A phenylalanine sits one residue from the end of our target's chain, offering a large, oily ring beside a mostly helical surface. The target is a coiled coil domain-containing protein from Deltaproteobacteria bacterium CG11_big_fil_rev_8_21_14_0_20_45_16, and we approach it with an 80-residue helical minibinder. Every structure and binding outcome here is computed, not measured.

Here is the target: MTQITNIKNTESQDSHVSNSPGDRDTFIGEIREKLNKIQTKMTSMRDDSSRLAGDLKKKADENLVKLDAKYKTIKSNLDELKNSTQANWKTDREEFQKSFEELSINFKGLFS

Here is the starting binder: MSLIKKILKELIEKYGSESAEVLLKEVENGMDEKEAARSLIIVLNYQISFIDDILPDSEELNEMAEDFKKVVEKLEKELQ

The predicted pose of the binder on its target:
């Protein structure tokens, strides 16, 4: 790569860059995919909870309500993160990731 | 002690499973043990699915999912 001011960089000839999406788009896409999976799994659980009996059904239904509330919170936080400015992105991503990790811990508690 | 009760007690002891606590109480109060096993399979399969597809990868969670898969296999054989 030549040293050129107009493009630096042929960093575009960097051997590890495979034309991946930017880190921002990749991160948001990965989280959106996980949210879609959560929504699908909640729908399946609601359908299957009718096959549970007694207090276990009540427990599963309560957990679905809590899971749905947490899903909505993360979805809202992702929508806010998508509107983050370039200058704020790193900080806003860190705050989002902290909230997403808290949700992950709560999912473990709901399902253990 | 029956197989399903033994499994439920192990899940409570090793993982603090609230679902297993609830179900063990139901079995002790007369729930049919095959119905309990089918219900536990449903719950464990959703727990495995969340660990595998949603939760962050960790050695602890992977070991838990493998234990749950083995329980499901054992219960499915018992129900055949």
């Amino acid at each position: 790569m030549t040293q050129i001011t107009n493009i630096k960089n042929t960093e575009s000839q960097d051997s590890h860059v495979s034309n991946s999406p930017g880190d921002r788009d990749t991160f948001i896409g990965e989280i959106r995919e996980k949210l879609n999976k959560i929504q699908t799994k909640m729908t399946s659980m609601r359908d299957d909870s009718s096959r549970l009996a007694g207090d276990l059904k009540k427990k599963a239904d309560e957990n679905l309500v809590k899971l749905d509330a947490k899903y909505k919170t993360i979805k809202s936080n992702l929508d806010e993160l998508k509107n983050s400015t370039q200058a704020n992105w790193k900080t806003d991503r860190e705050e989002f990731q902290k909230s997403f990790e808290e949700l992950s811990i709560n999912f473990k508690g709901l399902f253990s | 002690m029956s197989l399903i009760k033994k499994i439920l007690k192990e899940l409570i002891e090793k993982y603090g499973s609230e679902s297993a606590e609830v179900l063990l109480k139901e079995v002790e109060n007369g729930m049919d043990e095959k119905e309990a096993a089918r219900s536990l399979i449903i719950v464990l399969n959703y727990q495995i699915s969340f660990i595998d597809d949603i939760l962050p990868d960790s050695e602890e969670l992977n070991e838990m999912a493998e234990d749950f898969k083995k329980v499901v296999e054992k219960l499915e054989k018992e129900l055949q």

Each mutant carries its swaps on the template, meaning the best binder so far.

## Mutant 1: Q47G

If Q47G is made, binding is predicted to be better. Gln47, on the binder's third helix, rests against that target phenylalanine, Phe111, and hydrogen-bonds to its backbone. Glycine only grazes it, but binder Ser17 gains a hydrogen bond to the target's terminal Ser112. Removing the side chain may let the target's tail settle closer. This becomes the template.

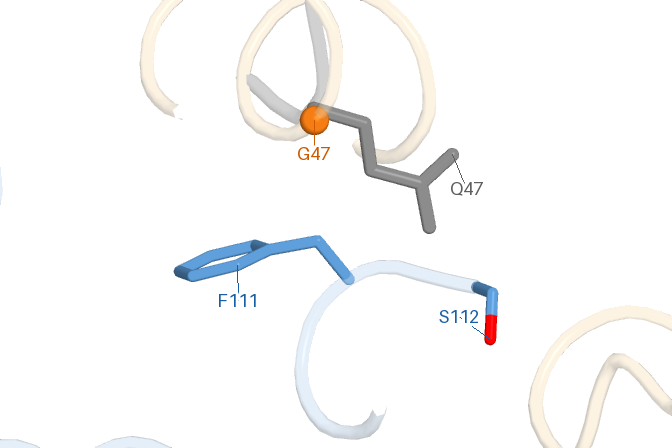
Q47G beside target Phe111 and Ser112, with the old side chain gray, the new one orange and target residues blue. Only one of the repeated predictions is pictured each time, with dashes for its possible hydrogen bonds; the discussion ignores those that don't recur across predictions.

## Mutant 2: G47Y

If we introduce G47Y, we expect looser binding. Tyrosine restores packing against target Phe111, yet binder Ser17 and Ser19 lose hydrogen bonds to the target's Ser112. The ring probably takes up room the tail needs, so we keep glycine.

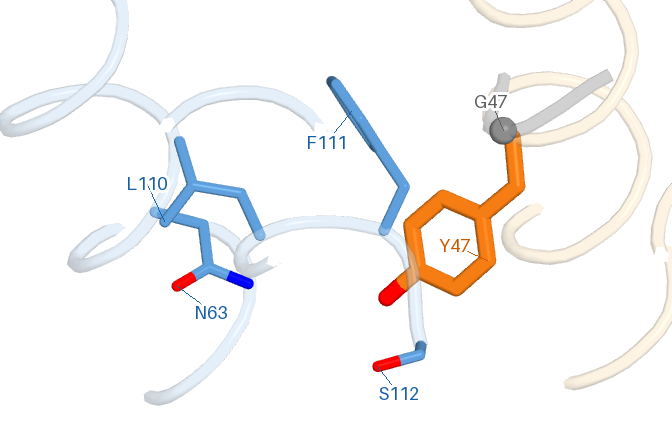
G47Y with target Leu110, Phe111 and Ser112.

## Mutant 3: E26Y

According to the prediction, E26Y binds far worse than the template. Glu26, on the second helix, hydrogen-bonds to the backbone of target Asp55 despite their like charges. Tyrosine keeps that bond and spreads over target Ala53 and Gly54, but binder Met31, Glu35 and Ser39 lose their packing on this target loop. Bulk seems to crowd out the neighbours, and glutamate stays.

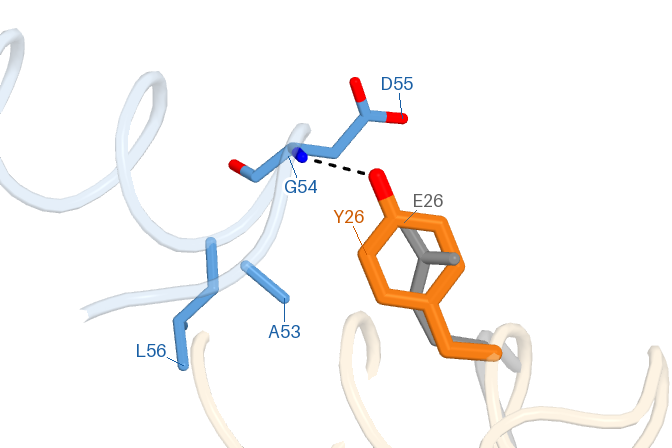
E26Y with target Ala53, Gly54 and Asp55.

## Mutant 4: F50L+M64D

For this binder, F50L+M64D is predicted to hinder binding severely. Phe50, on the third helix, nestles among target Ile38, Lys41, Leu67, Phe107 and Phe111. Leucine reaches only Met45 and Phe111 there. On the fourth helix, Asp64 adds a salt bridge to target Lys108, where methionine simply packs. An underfilled hydrophobic pocket is a plausible cause, though we cannot separate the swaps. We take neither.

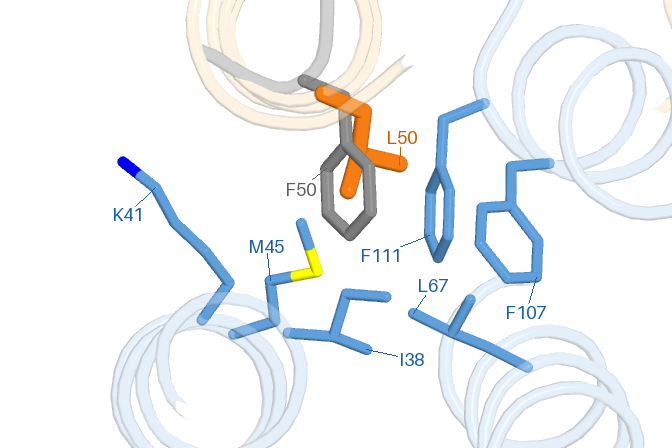
F50L among target Ile38, Leu67, Phe107 and Phe111.

## Mutant 5: I42K

If I42K is made, predicted binding is poorer. Ile42, on the third helix, lies against target Arg51 and Leu52. Lysine moves toward target Asp48, giving up that packing and putting its positive charge near the arginine's. Both effects likely hurt, and we retain isoleucine.

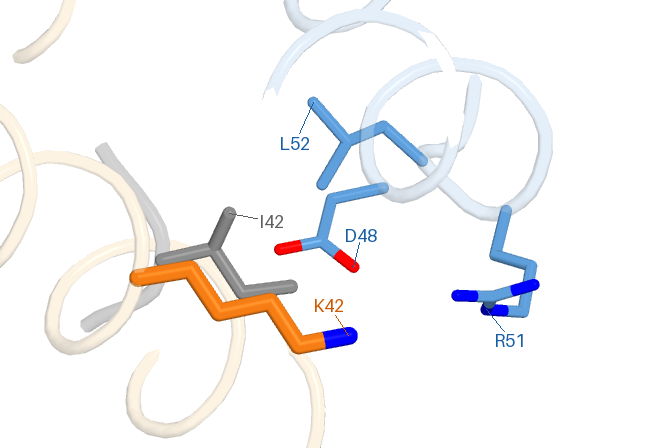
I42K with target Asp48, Arg51 and Leu52.

## Mutant 6: L61D

If we introduce L61D, the model shows steady binding. In this template, neither leucine nor aspartate at this fourth-helix position touches the target consistently, which may explain the tolerance. The template stands.

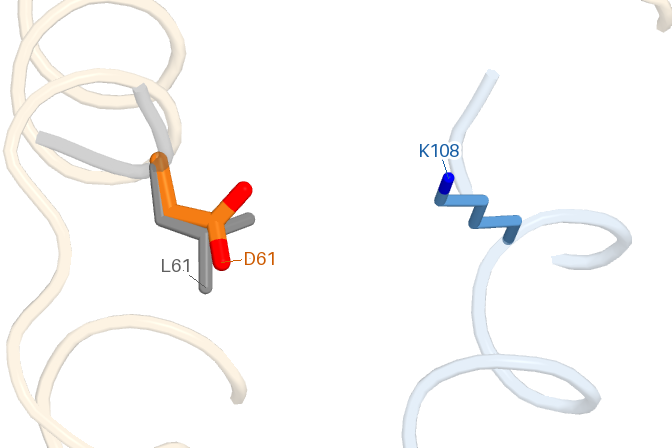
L61D near target Lys108.

## Mutant 7: E26D+Y46H

The prediction has E26D+Y46H binding better than the template. Asp26 keeps glutamate's contacts with target Asp55 using a shorter side chain. On the third helix, His46 gives up tyrosine's hold on target Ser44 but still touches Met45 and Phe111 and hydrogen-bonds to Asp48. Binder Ile42 now reaches that aspartate too. Smaller residues may seat more snugly, though either swap could be responsible. Both go forward.

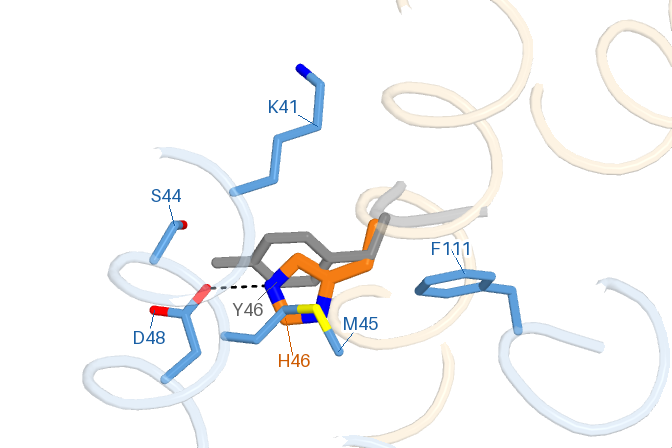
Y46H with target Ser44, Met45, Asp48 and Phe111.

## Mutant 8: S19N+L55F

For this binder, S19N+L55F helps predicted binding. Asn19, on the second helix, preserves serine's hydrogen bonds to target Ser112 and adds packing there and on Leu56. In the loop after the third helix, leucine touches target Ser104 and Phe107, whereas Phe55 covers Phe100, Leu103 and Ser104. Binder Leu61 picks up target Phe107. An aromatic ring seems suited to this oily patch, but the credit belongs to the pair, and both join the template.

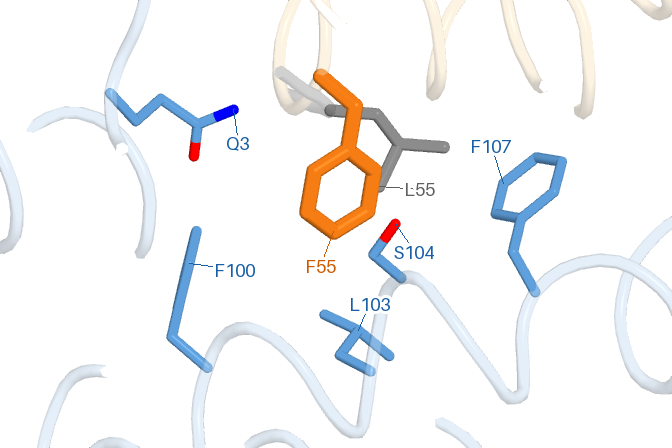
L55F with target Phe100, Leu103, Ser104 and Phe107.

## Mutant 9: E35L

If E35L is made, binding is likely to be comparable. Glutamate and leucine both touch target Ala53 from the third helix, and such a small partner probably offers little extra surface to bury. We leave Glu35 in place.

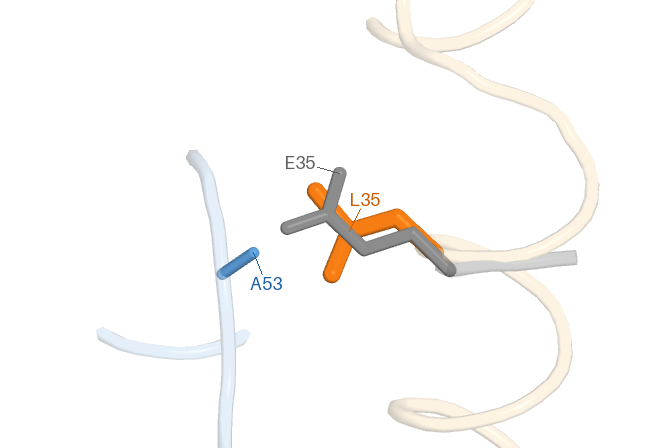
E35L beside target Ala53.

## Mutant 10: S49E+I51A

If we introduce S49E+I51A, we expect binding to hold steady. On the third helix, Glu49 turns serine's hydrogen bond with target Lys41 into a salt bridge, while Ala51 loses isoleucine's contact with target Phe107. A gain and a loss may cancel, or both may be minor. Neither swap is kept.

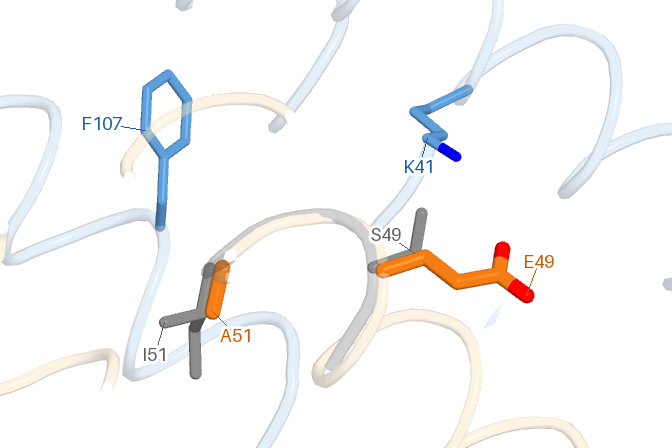
S49E+I51A with target Lys41 and Phe107.

## Mutant 11: S17N+S39K

According to the prediction, S17N+S39K binds worse than the template. Asn17, in the first loop, still touches target Ser112 but loses serine's hydrogen bond, and binder Asn19 lets go of that residue too. On the third helix, Lys39 keeps contact with target Leu52 and adds Leu56, but forfeits the bond to Ala53's backbone. Small hydroxyl groups may fit these backbone sites best, so both serines stay.

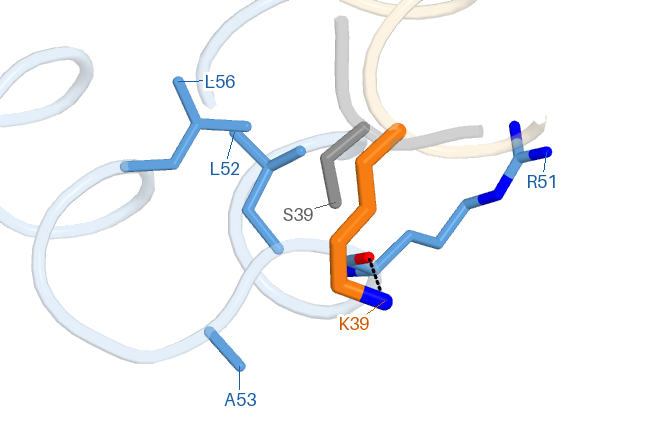
S39K with target Leu52, Ala53 and Leu56.

## Mutant 12: Y15F

For this binder, Y15F is predicted to be binding-neutral. Either ring, on the first helix, only brushes target Lys108 and Ser112, so the hydroxyl appears dispensable. We stay with the template.

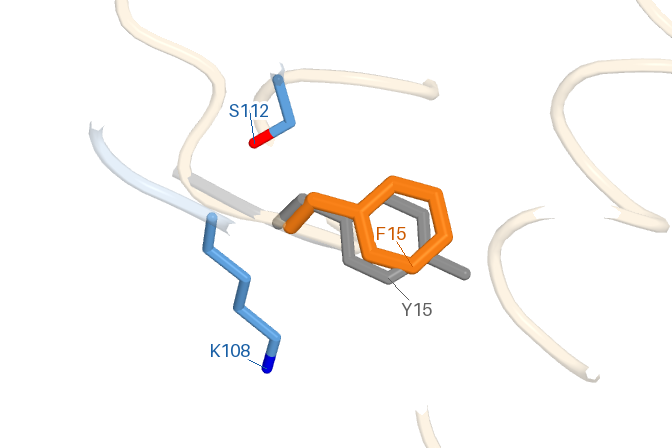
Y15F near target Lys108 and Ser112.

## Mutant 13: L23D

If L23D is made, modelled binding is comparable. Both residues lean on target Leu56 from the second helix. We might expect a charge to suffer beside leucine, and the contacts do not explain why it is tolerated. Leu23 remains.

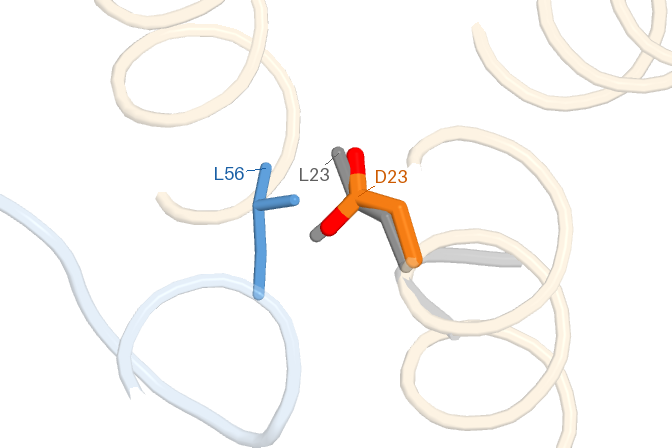
L23D against target Leu56.

## Mutant 14: N19R

If we introduce N19R, predicted binding stays level. Arginine still touches target Leu56 and hydrogen-bonds to the tail's backbone, now at Phe111 as well as Ser112. However, it lacks asparagine's backbone-to-backbone bond, and binder Val22 loses target Leu56 and Lys59. This looks like an even trade, and we keep asparagine.

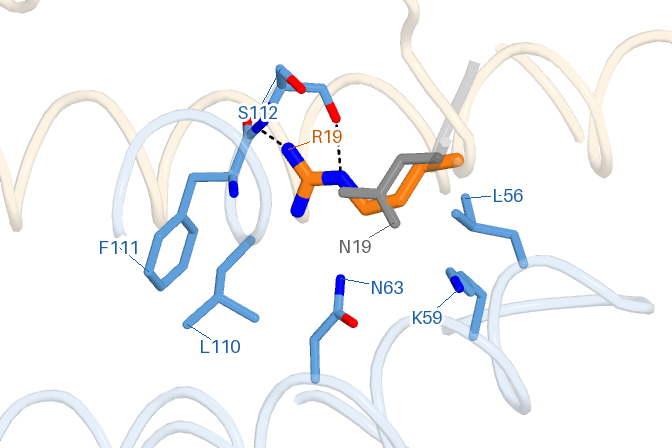
N19R with target Leu56, Phe111 and Ser112.

## Mutant 15: D57E

The prediction has D57E binding no differently from the template. Asp57, in the loop before the fourth helix, just skims target Thr2 and Gln3, and glutamate finds no lasting partner. The position seems peripheral, and the template is unchanged.

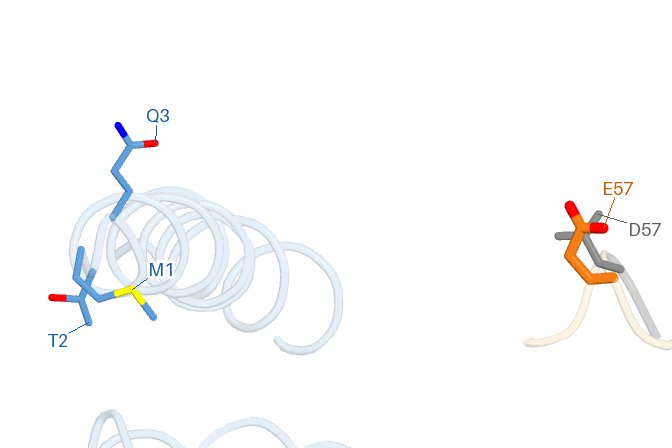
D57E near target Thr2 and Gln3.

## Mutant 16: E35A+I54V

For this binder, E35A+I54V is neutral for predicted binding. Ala35 largely withdraws from target Ala53. Val54, ending the third helix, loses isoleucine's packing on target Lys34 and Lys41 but keeps Ile38 and the backbone hydrogen bond to Lys34. Those surviving contacts may be enough. We adopt neither swap.

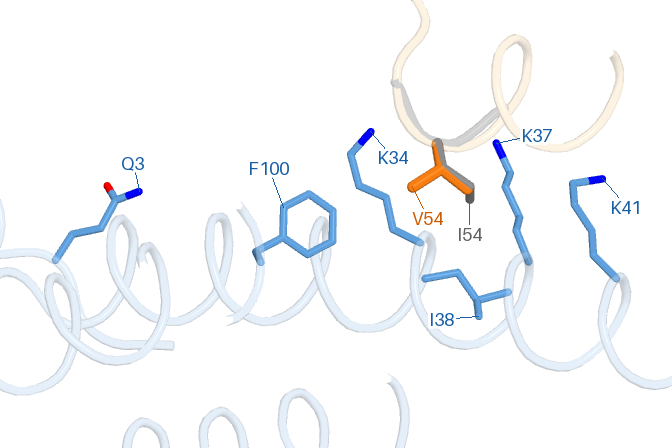
I54V with target Lys34, Ile38 and Lys41.

## Mutant 17: F50L+D57P

If F50L+D57P is made, binding is likely to be poorer. Leu50 keeps target Lys41 and Phe111 but loses Ile38, Leu67, Leu103 and Phe107. Pro57 loses only a glancing contact, though it could stiffen the loop. Both mutants containing F50L fall back, which points to the missing ring without isolating it. We keep the template.

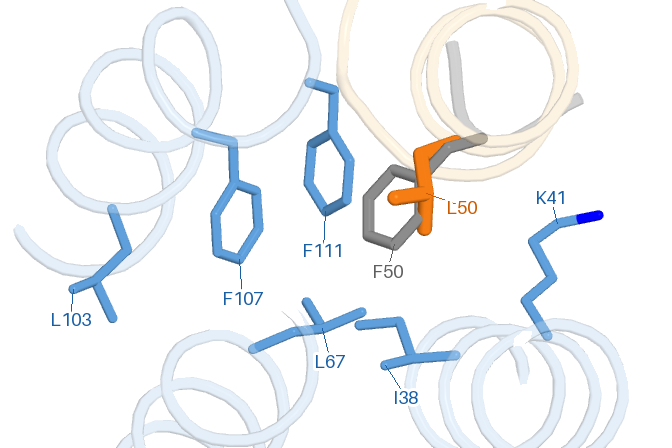
F50L among target Ile38, Leu67, Leu103, Phe107 and Phe111.

## What this target wants

Our best design is mutant 8, carrying S19N+E26D+Y46H+Q47G+L55F. It is predicted to bind far better than the starting binder, with a confidently modelled interface.

Here is its sequence: MSLIKKILKELIEKYGSENAEVLLKDVENGMDEKEAARSLIIVLNHGISFIDDIFPDSEELNEMAEDFKKVVEKLEKELQ

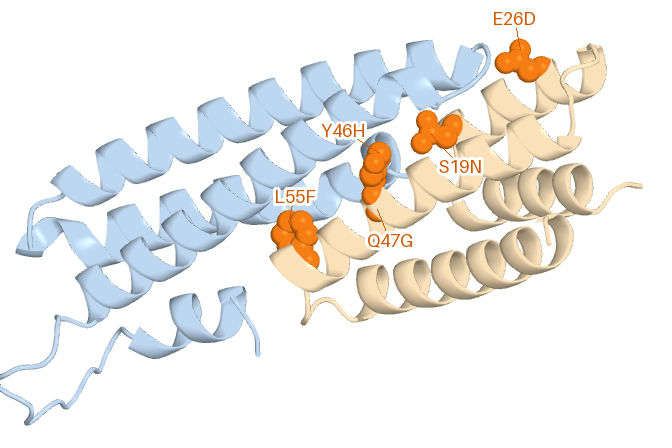
The final complex, with the target pale blue, the binder pale orange and side chains that differ from the start as orange spheres.

The predictions favor aromatic rings on the target's hydrophobic face: binder Phe50 in the pocket around Ile38, Leu67, Phe107 and Phe111, and binder Phe55 over Phe100 and Leu103. They also favor an uncharged, branched Ile42 against target Arg51 and Leu52.

Around that core, compact residues do well. Binder Gly47 appears to leave room for the target's tail, which binder Ser17 and Asn19 hold through its backbone. Binder Ser39, Asp26 and His46 hydrogen-bond to target Ala53, Asp55 and Asp48, respectively. Binder Glu18, Asp53 and Glu60 form salt bridges with target Lys59, Lys41 and Lys108, though none is tested here, and mutants adding a salt bridge bring no net gain.

Binder positions 15, 23 and 35 tolerate the swaps tried. The predictions argue against tyrosine at 26 or 47, lysine at 42 and, less directly, shrinking Phe50 or replacing the serines at 17 and 39. A side chain that gains contacts can still cost its neighbours theirs, so we judge each swap across the whole interface.